Q: The binder covers a largely helical surface on a sulfate transporter from Dactylosporangium, possibly a single domain of that protein.

The target sequence is: MKDALIIDGELTVAVAAEQQARLRAFLERGTAADVDLSGVTELDTAGLQLLLVARREAAQRGITLTFHNPSRAVHDVFVMAHLDLDGAPR

The starting minibinder, 91 residues long, is: MWLDLELAQIIQVLLAVAIDNDNFYFALPDKKDPDYYTFYLIYIKGGEERVAVIEFERKDGKLRVRVRLIKPDKEIDKILALTLEKLKAAQ

Co-folded model of the target and the binder:
């Protein structure tokens, strides 16, 4: 059984390469991936892109990826983009 | 180019392009004005580098889009052309 990947702090263009590599490595570990977003203090559209790329990559590999406990910062960006964490654009 | 799109639609188009082009991200600048905003296309392999600007300006109810390379680059031109094509198709 795999532990959740915890993302704390900013999830922005400034850290996008590092966090993308981290997420990709996490996905390669198995068939289920749980990511906790409660500690995300800042998210920009690059961070949004990073999360959506991870969801697409998981789907391509048959991995169940779940984003848990979105912080206010995460929620606000998804609202701005008219997107749901668990679904397609609305 | 002139568009009839809202910010959310623009974000979704840019994300669709970026998702297909590894190492590239679109980033919104610090401040947002509903009638004037920019996105930067960022290349992040080996660091963060701004490579292009996509500027949106609403004028008389219509949204003008302009693109600008920061440096000449054929790959970036191709990504920008695809982006404009998809923006046009989305309206």
């Amino acid at each position: 059984m795999k532990d959740a990947l915890i993302i704390d702090g900013e999830l922005t263009v400034a850290v996008a390469a590092e966090q993308q590599a981290r997420l990709r490595a996490f996905l390669e570990r198995g068939t289920a991936a749980d990511v906790d977003l409660s500690g995300v203090t800042e998210l920009d559209t690059a961070g949004l892109q990073l999360l959506l790329v991870a969801r697409r990559e998981a789907a391509q590999r048959g991995i169940t990826l779940t984003f848990h406990n979105p912080s206010r910062a995460v929620h606000d960006v998804f609202v701005m983009a008219h997107l749901d964490l668990d679904g397609a654009p609305r | 180019m002139w568009l009839d799109l809202e910010l959310a639609q623009i974000i979704q188009v840019l994300l669709a392009v970026a998702i297909d082009n590894d190492n590239f991200y679109f980033a919104l600048p610090d401040k947002k004005d509903p009638d004037y905003y920019t996105f930067y296309l960022i290349y992040i392999k080996g660091g963060e580098e701004r490579v292009a600007v996509i500027e949106f300006e609403r004028k008389d109810g219509k949204l003008r889009v302009r693109v600008r390379l920061i440096k000449p680059d054929k790959e970036i031109d191709k990504i920008l052309a695809l982006t404009l094509e998809k923006l046009k198709a989305a309206q």

How do they meet?

A: The binder's first helix lies against target Leu48, Gln49, Val53, Met80 and Ala81, while its second strand forms backbone hydrogen bonds with target Thr45 and Gln49. All structures and binding effects here are computed predictions, not laboratory measurements. Edits always refer to the binder, and the baseline is the best design so far.

Q: I11M+L15K changes the first helix, where Ile11 touches target Thr45, Met80 and Ala81, and Leu15 touches target Leu48 and Gln49. Is this variant a stronger or weaker binder than the baseline?

A: Far weaker, by prediction, with no reliable placement on the target. Burying a charged lysine beside target Leu48 is probably costly, though the methionine may contribute.

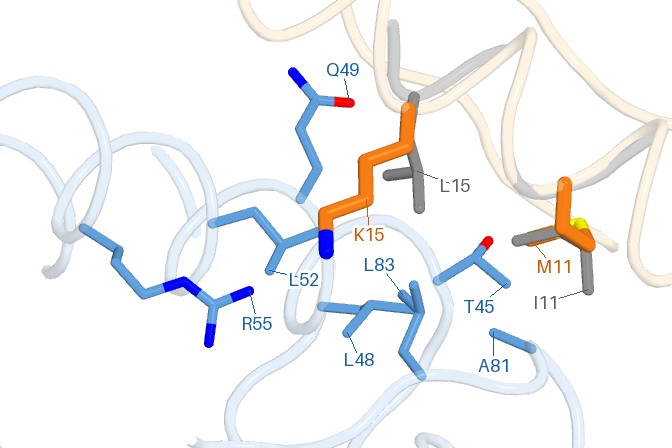
I11M+L15K laid onto the baseline pose near target Thr45, Leu48, Gln49 and Ala81, with old side chains gray, new ones orange and target residues blue. Each close-up shows one of several predicted models, with close polar atoms joined by dashes; the discussion ignores those that don't recur across predictions.

Q: In the baseline, Gln12 hydrogen-bonds to the backbone of target Ala81 and His82 and touches Leu83, while Ala18 meets target Gln49. Would Q12I+A18Q bind less well?

A: Yes, much less well in the model, and its position is uncertain. Isoleucine cannot make those side-chain hydrogen bonds, and glutamine may crowd the space alanine occupies.

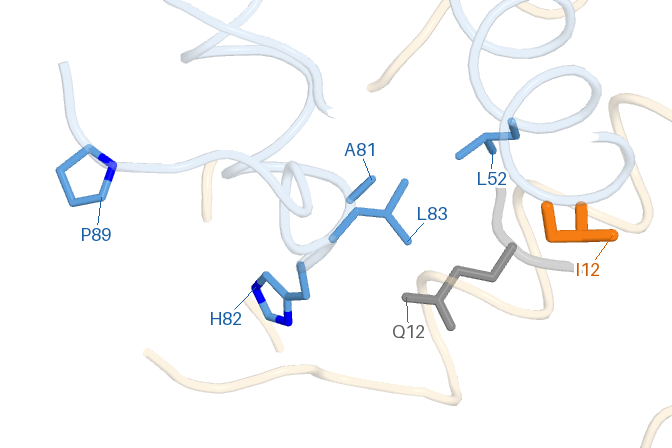
Q12I beside target Ala81, His82 and Leu83.

Q: L15F+Y25R replaces Leu15 along with Tyr25, which rests on target Ala16, Ala46 and Gln49 and hydrogen-bonds to Gln20. Would you expect it to loosen the hold?

A: Yes, the predicted hold loosens greatly, leaving no dependable pose. Phenylalanine may be too bulky, or arginine may suit the small nonpolar alanines poorly.

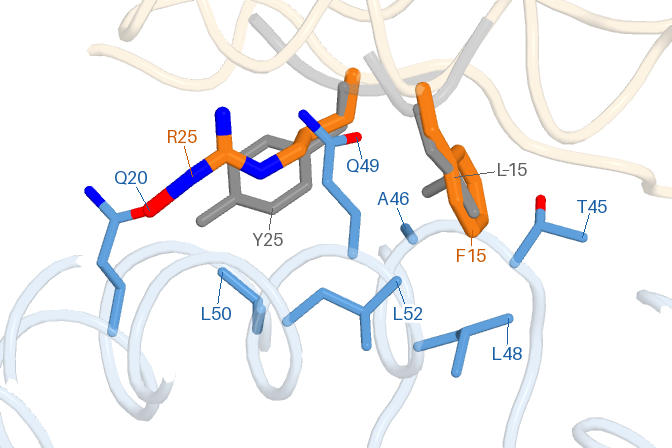
L15F+Y25R near target Gln20, Ala46, Leu48 and Gln49.

Q: A8R+Y25E changes the same tyrosine, plus Ala8, which sits against target Ala81 and His82. Would it strengthen the grip?

A: No, the computed grip weakens, and the binder has no clear placement. Both edits bring charge to close-fitting sites, so either could be responsible.

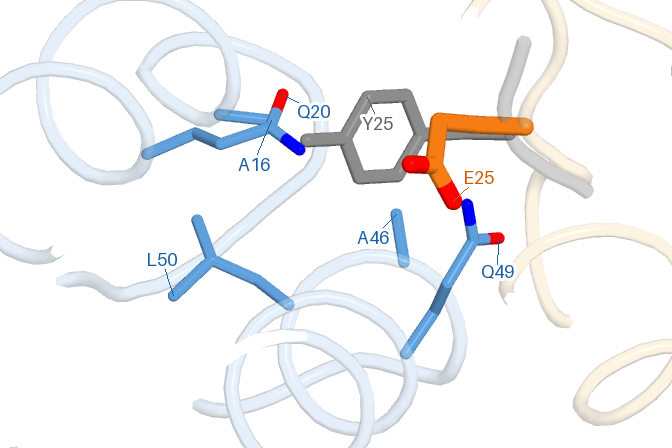
Y25E laid onto the baseline pose near target Ala16, Gln20, Ala46 and Gln49.

Q: A81D alters the binder's own Ala81, in its second helix, with no lasting target contact. Where does it land relative to the baseline?

A: Above it in predicted binding, so A81D is carried forward. The aspartate stays off the target too, and binder Glu48 loses its contacts with target Ala14. The contacts do not explain the gain.

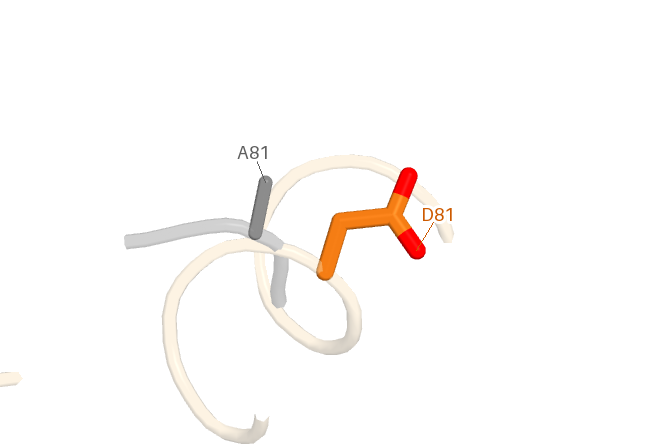
A81D, with no target residue close enough to draw.

Q: Binder Phe24, in the second strand, hydrogen-bonds through its backbone to target Gln49. Does F24I strengthen or weaken the complex?

A: It is predicted to weaken it, although the backbone bond survives. Perhaps the aromatic ring supports the binder's own fold and steadies this strand.

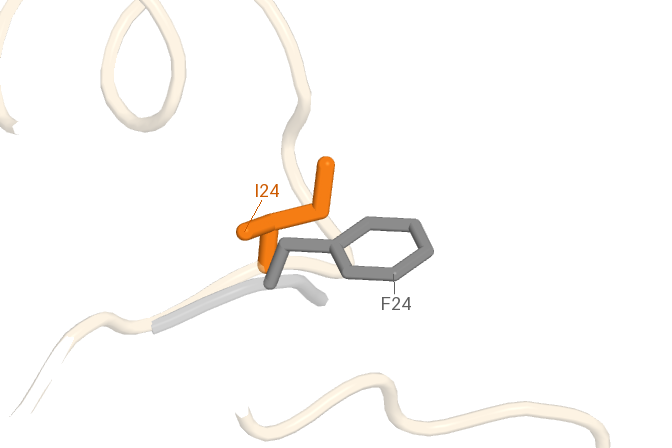
F24I, with no target residue near enough to show.

Q: Leu7, in the first helix, touches target Met80, and Ile42, in the third strand, touches target Val13. Is L7F+I42L stronger or weaker?

A: Weaker, the model says. Both new residues keep those partners and binder Leu28 gains target Thr45, but binder Ile11 loses target Met80. The larger ring may disturb the fit around that methionine, though I42L could also matter.

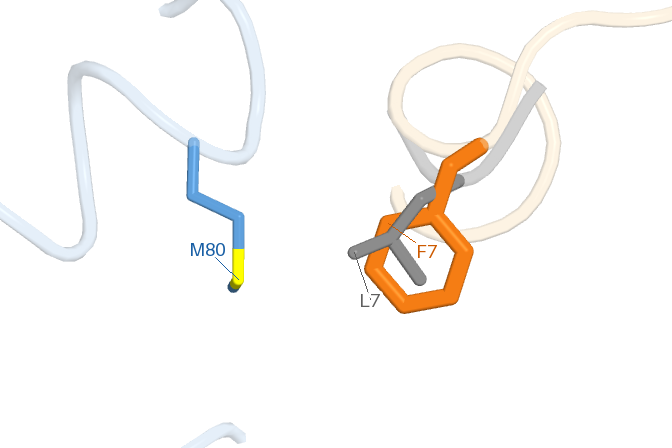
L7F beside target Met80.

Q: Y25R+L28H revisits Tyr25 and changes loop residue Leu28, which touches target Met80 and makes a backbone bond to Thr45. Would it bind less well?

A: Yes, less well by prediction. Arg25 keeps the bond to target Gln20 but loses Ala46. His28 keeps its backbone bond and leans on target Thr45 instead of Met80. Binder Ile19 also loses target Val53. Reduced nonpolar contact may outweigh gains elsewhere, such as binder Leu15 reaching target Leu52.

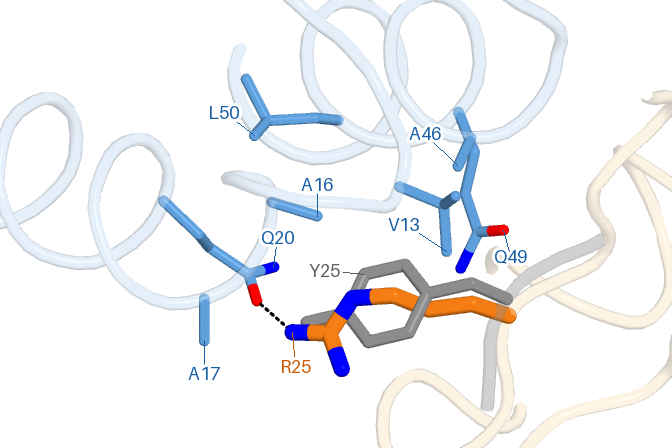
Y25R near target Ala16, Gln20, Ala46 and Gln49.

Q: Y25L+A27V+K62G changes that tyrosine, nearby Ala27, which touches target Val13, and Lys62, in the fifth strand away from the interface. Would you expect a looser hold?

A: No, the modelled hold tightens, and this becomes the baseline. Leu25 keeps only target Ala46, Val27 stays on target Val13, and Gly62 makes no steady contact. Binder Leu15 gains target Leu52, while binder Asp22 comes near the like-charged target Glu57. Aliphatic side chains plausibly suit this alanine and valine patch, but no single edit can take the credit.

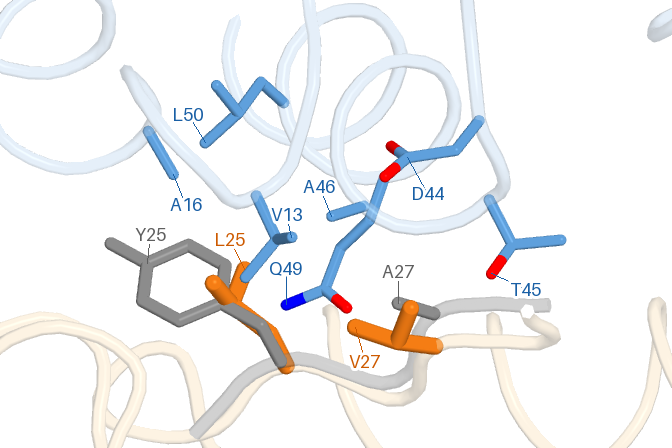
Y25L+A27V near target Val13, Ala16 and Ala46.

Q: Val27 now rests on target Val13, and loop residue Glu48 touches target Val13 and Ala14. Would V27I+E48M strengthen the grip?

A: No, the predicted grip weakens sharply. Ile27 adds target Ala46, but Met48 loses target Ala14, binder Leu15 loses target Leu52, and binder Phe26 loses its backbone bond to target Gln49. The extra bulk at position 27 may push the strand out of place, though the edits are not separated.

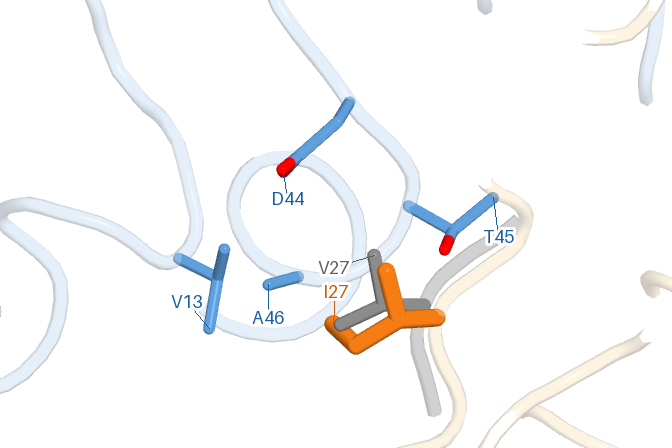
V27I near target Val13, Thr45 and Ala46.

Q: Loop residue Asp22 forms a salt bridge with target Arg24 but lies near Glu57. The binder's Val53, in the fourth strand, has no regular target contact. Where does D22T+V53S land?

A: Above the baseline in the predictions, so both edits stay. Thr22 hydrogen-bonds to target Arg24 and touches the target's Val53, while binder Leu25 reaches target Ala16. A neutral residue probably relieves repulsion from target Glu57. Ser53 stays off the target, and its share is unknown.

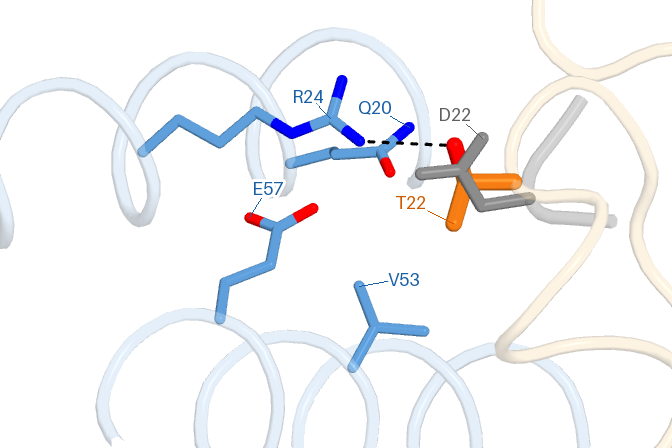
D22T among target Gln20, Arg24, Val53 and Glu57.

Q: Lys71 sits in a binder loop with no steady target partner. Does K71S strengthen or weaken the complex?

A: Neither, as modelled, so the baseline stands. Binder Gln12 picks up target Pro89, but the serine itself stays clear of the interface, which fits the lack of effect.

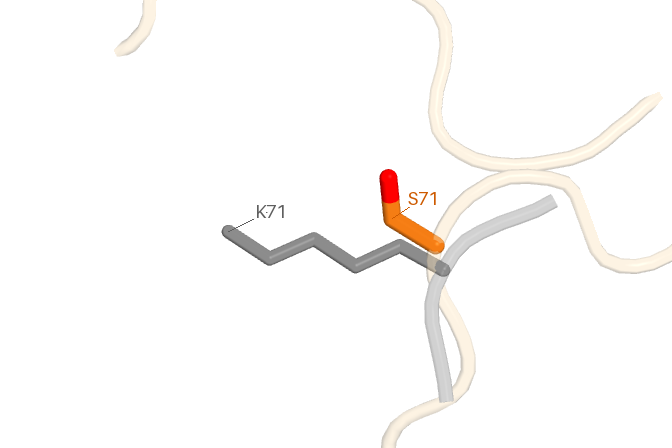
K71S, with no target residue within drawing range.

Q: Ile11 touches target Met80 and Ala81, loop residue Ile44 touches target Ala16, Ala17 and Gln20, and Glu48 touches target Val13 and Ala14. Is I11W+I44V+E48I stronger or weaker?

A: Much weaker by prediction, with no trustworthy pose. Tryptophan may be too large for the space under the helix, though either loop edit could add to the loss.

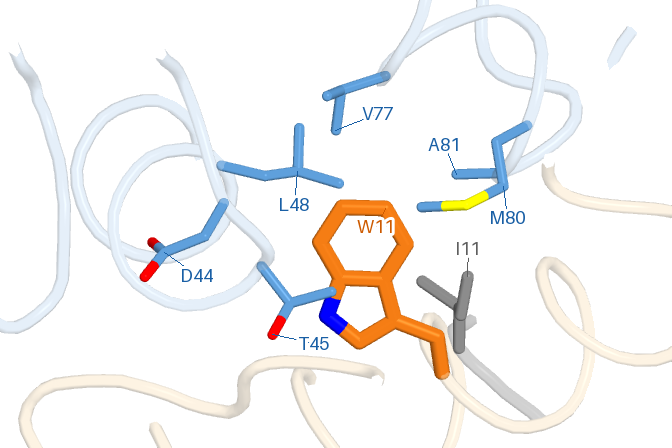
I11W laid onto the baseline pose near target Thr45, Leu48, Met80 and Ala81.

Q: Leu15 contacts target Leu48, Gln49 and Leu52, Thr22 contacts target Arg24 and Val53, and Val27 contacts target Val13. Would L15F+T22V+V27N bind less well?

A: Yes, far less well in the model, and no clear arrangement emerges. Phenylalanine may crowd the helix, valine lacks threonine's hydroxyl, and asparagine puts a polar group against a nonpolar partner. Any of these could matter.

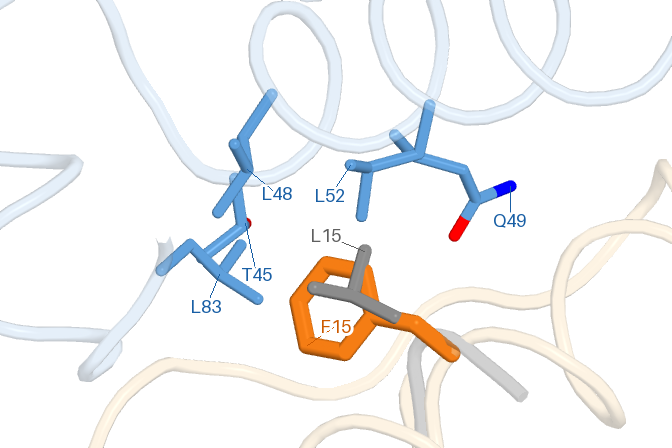
L15F near target Leu48, Gln49 and Leu52.

Q: Binder Glu49 lies in a loop without a lasting target contact. Would you expect E49A to loosen the hold?

A: Yes, the predicted hold loosens. The alanine makes no steady contact either, yet binder Thr22 loses its bond to target Arg24, and binder Leu25 and Ile42 lose target Ala16 and Val13, respectively. Binder Leu28 regains target Meth80. The effect looks indirect, perhaps through loop shape.

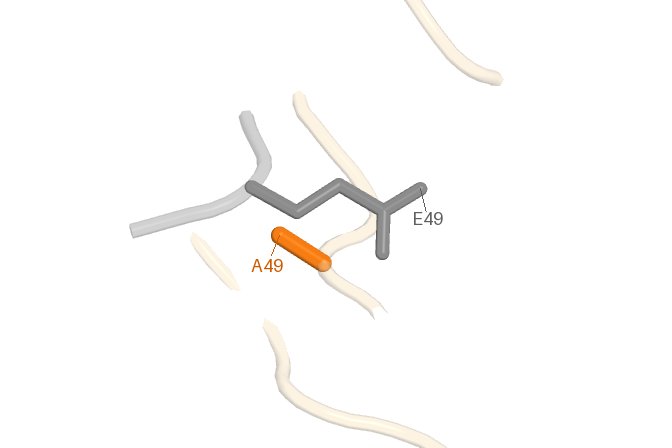
E49A, with no target residue close enough to show.

Q: F24V+D30P changes Phe24, with its backbone bond to target Gln49, and Asp30, a loop residue off the interface. Would it strengthen the grip?

A: No, the computed grip weakens. The backbone bond persists, but binder Thr22 loses target Arg24 and Val53, and binder Leu25 loses target Ala16. As with F24I, removing the ring may unsettle the strand, although the proline could contribute.

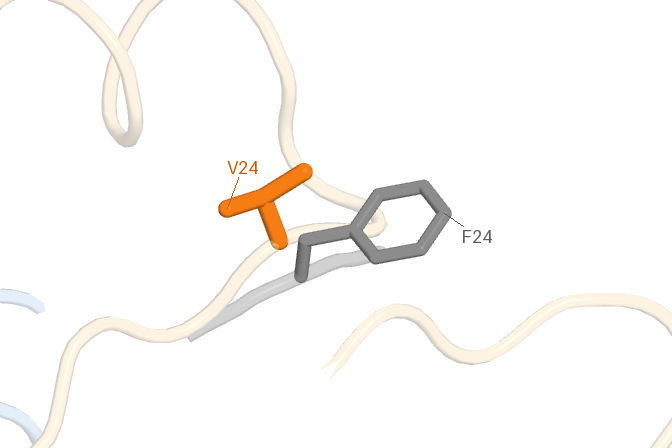
F24V, with no target residue near enough to draw.

Q: T22P replaces the threonine that bonds to target Arg24 and touches Val53. Where does it land?

A: On par in predicted binding, so the baseline keeps threonine. Pro22 retains target Val53 and trades the Arg24 bond for a backbone bond to target Gln20. This suggests that a compact, neutral residue matters more here than that particular bond.

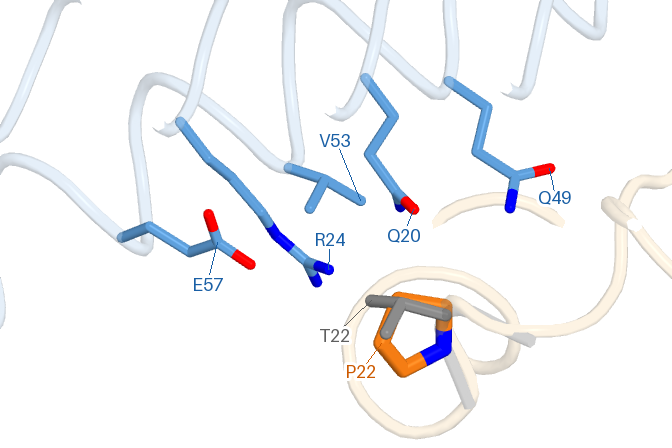
T22P near target Gln20, Arg24 and Val53.

Q: Gln12 bonds to the backbone of target Ala81 and His82 and touches Leu83, while Glu48 meets target Val13 and Ala14. Does Q12R+E48K strengthen or weaken the complex?

A: Neither, by prediction, and the baseline is unchanged. Arg12 keeps target Ala81 and Leu83 but loses the His82 bond, and Lys48 keeps target Ala14. Arginine, also a long hydrogen-bond donor, can apparently stand in for glutamine.

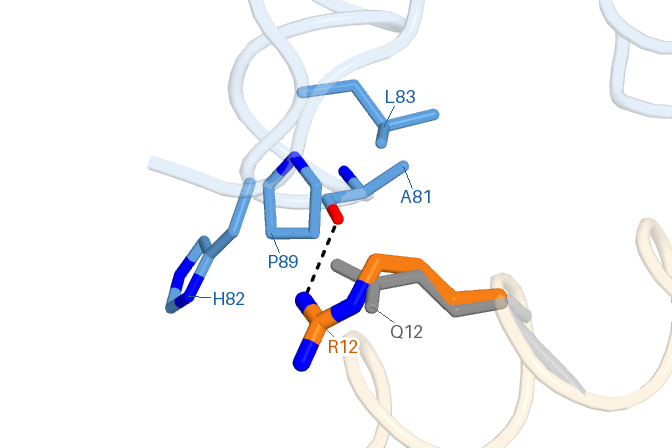
Q12R beside target Ala81, His82 and Leu83.

Q: Q12D+I19V changes that glutamine and Ile19, which lies against target Leu52, Val53 and Arg56. Is it stronger or weaker?

A: Far weaker in the model. Asp12 has no steady target contact, and Val19 loses target Leu52. Aspartate is short and cannot donate hydrogen bonds to backbone carbonyls, while valine has less reach, so both probably contribute.

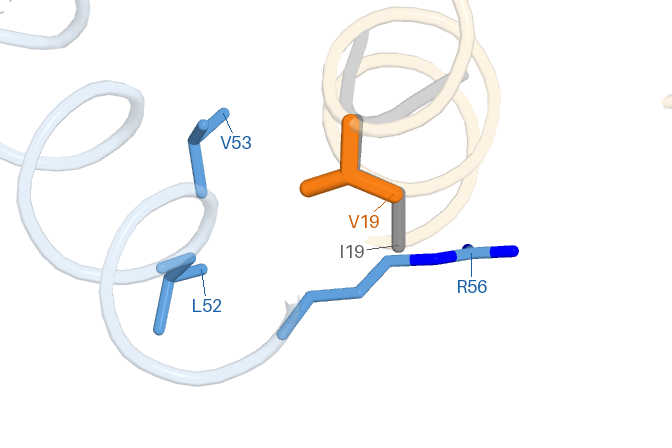
I19V near target Leu52, Val53 and Arg56.

Q: Which design is best overall?

A: The one carrying D22T+Y25L+A27V+V53S+K62G+A81D. Its predicted binding is far better than the starting design's, and its interface is modelled with confidence.

Its sequence is: MWLDLELAQIIQVLLAVAIDNTNFLFVLPDKKDPDYYTFYLIYIKGGEERVASIEFERKDGGLRVRVRLIKPDKEIDKILDLTLEKLKAAQ

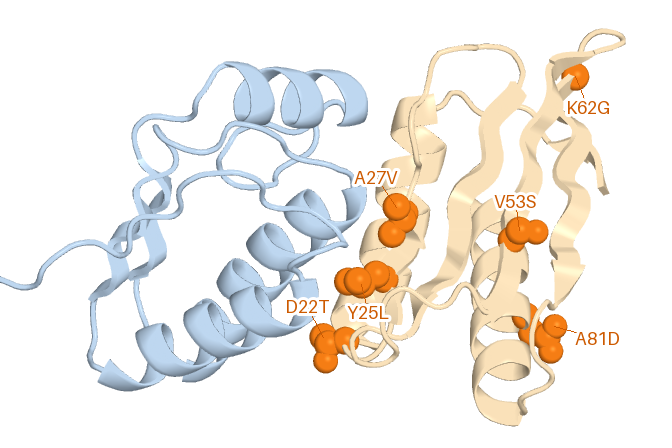
The final complex, with the target pale blue, the binder pale orange and side chains that differ from the start as orange spheres.

Q: What does this target want from a binder?

A: The predictions favor a first helix with aliphatic side chains at binder positions 7, 11, 15 and 19, covering target Met80, Ala81, Leu48, Leu52 and Val53. They favor small alanines at 8 and 18 and a long hydrogen-bond donor at 12, with binder Asp20 pairing with target Arg56 in the best design.

Along the neighboring loop and strand, they favor a compact neutral residue at 22, phenylalanine at 24, and leucine and valine at 25 and 27, facing target Val13, Ala16 and Ala46. The backbone there bonds to target Thr45 and Gln49, while binder Ile42 and Ile44 extend the nonpolar cover.

They argue against large rings at 7, 11 or 15, charge at 15 or 25, and isoleucine or aspartate at 12, though these lessons come from combined edits. Positions off the interface, such as binder 49 and 81, can also shift predicted binding.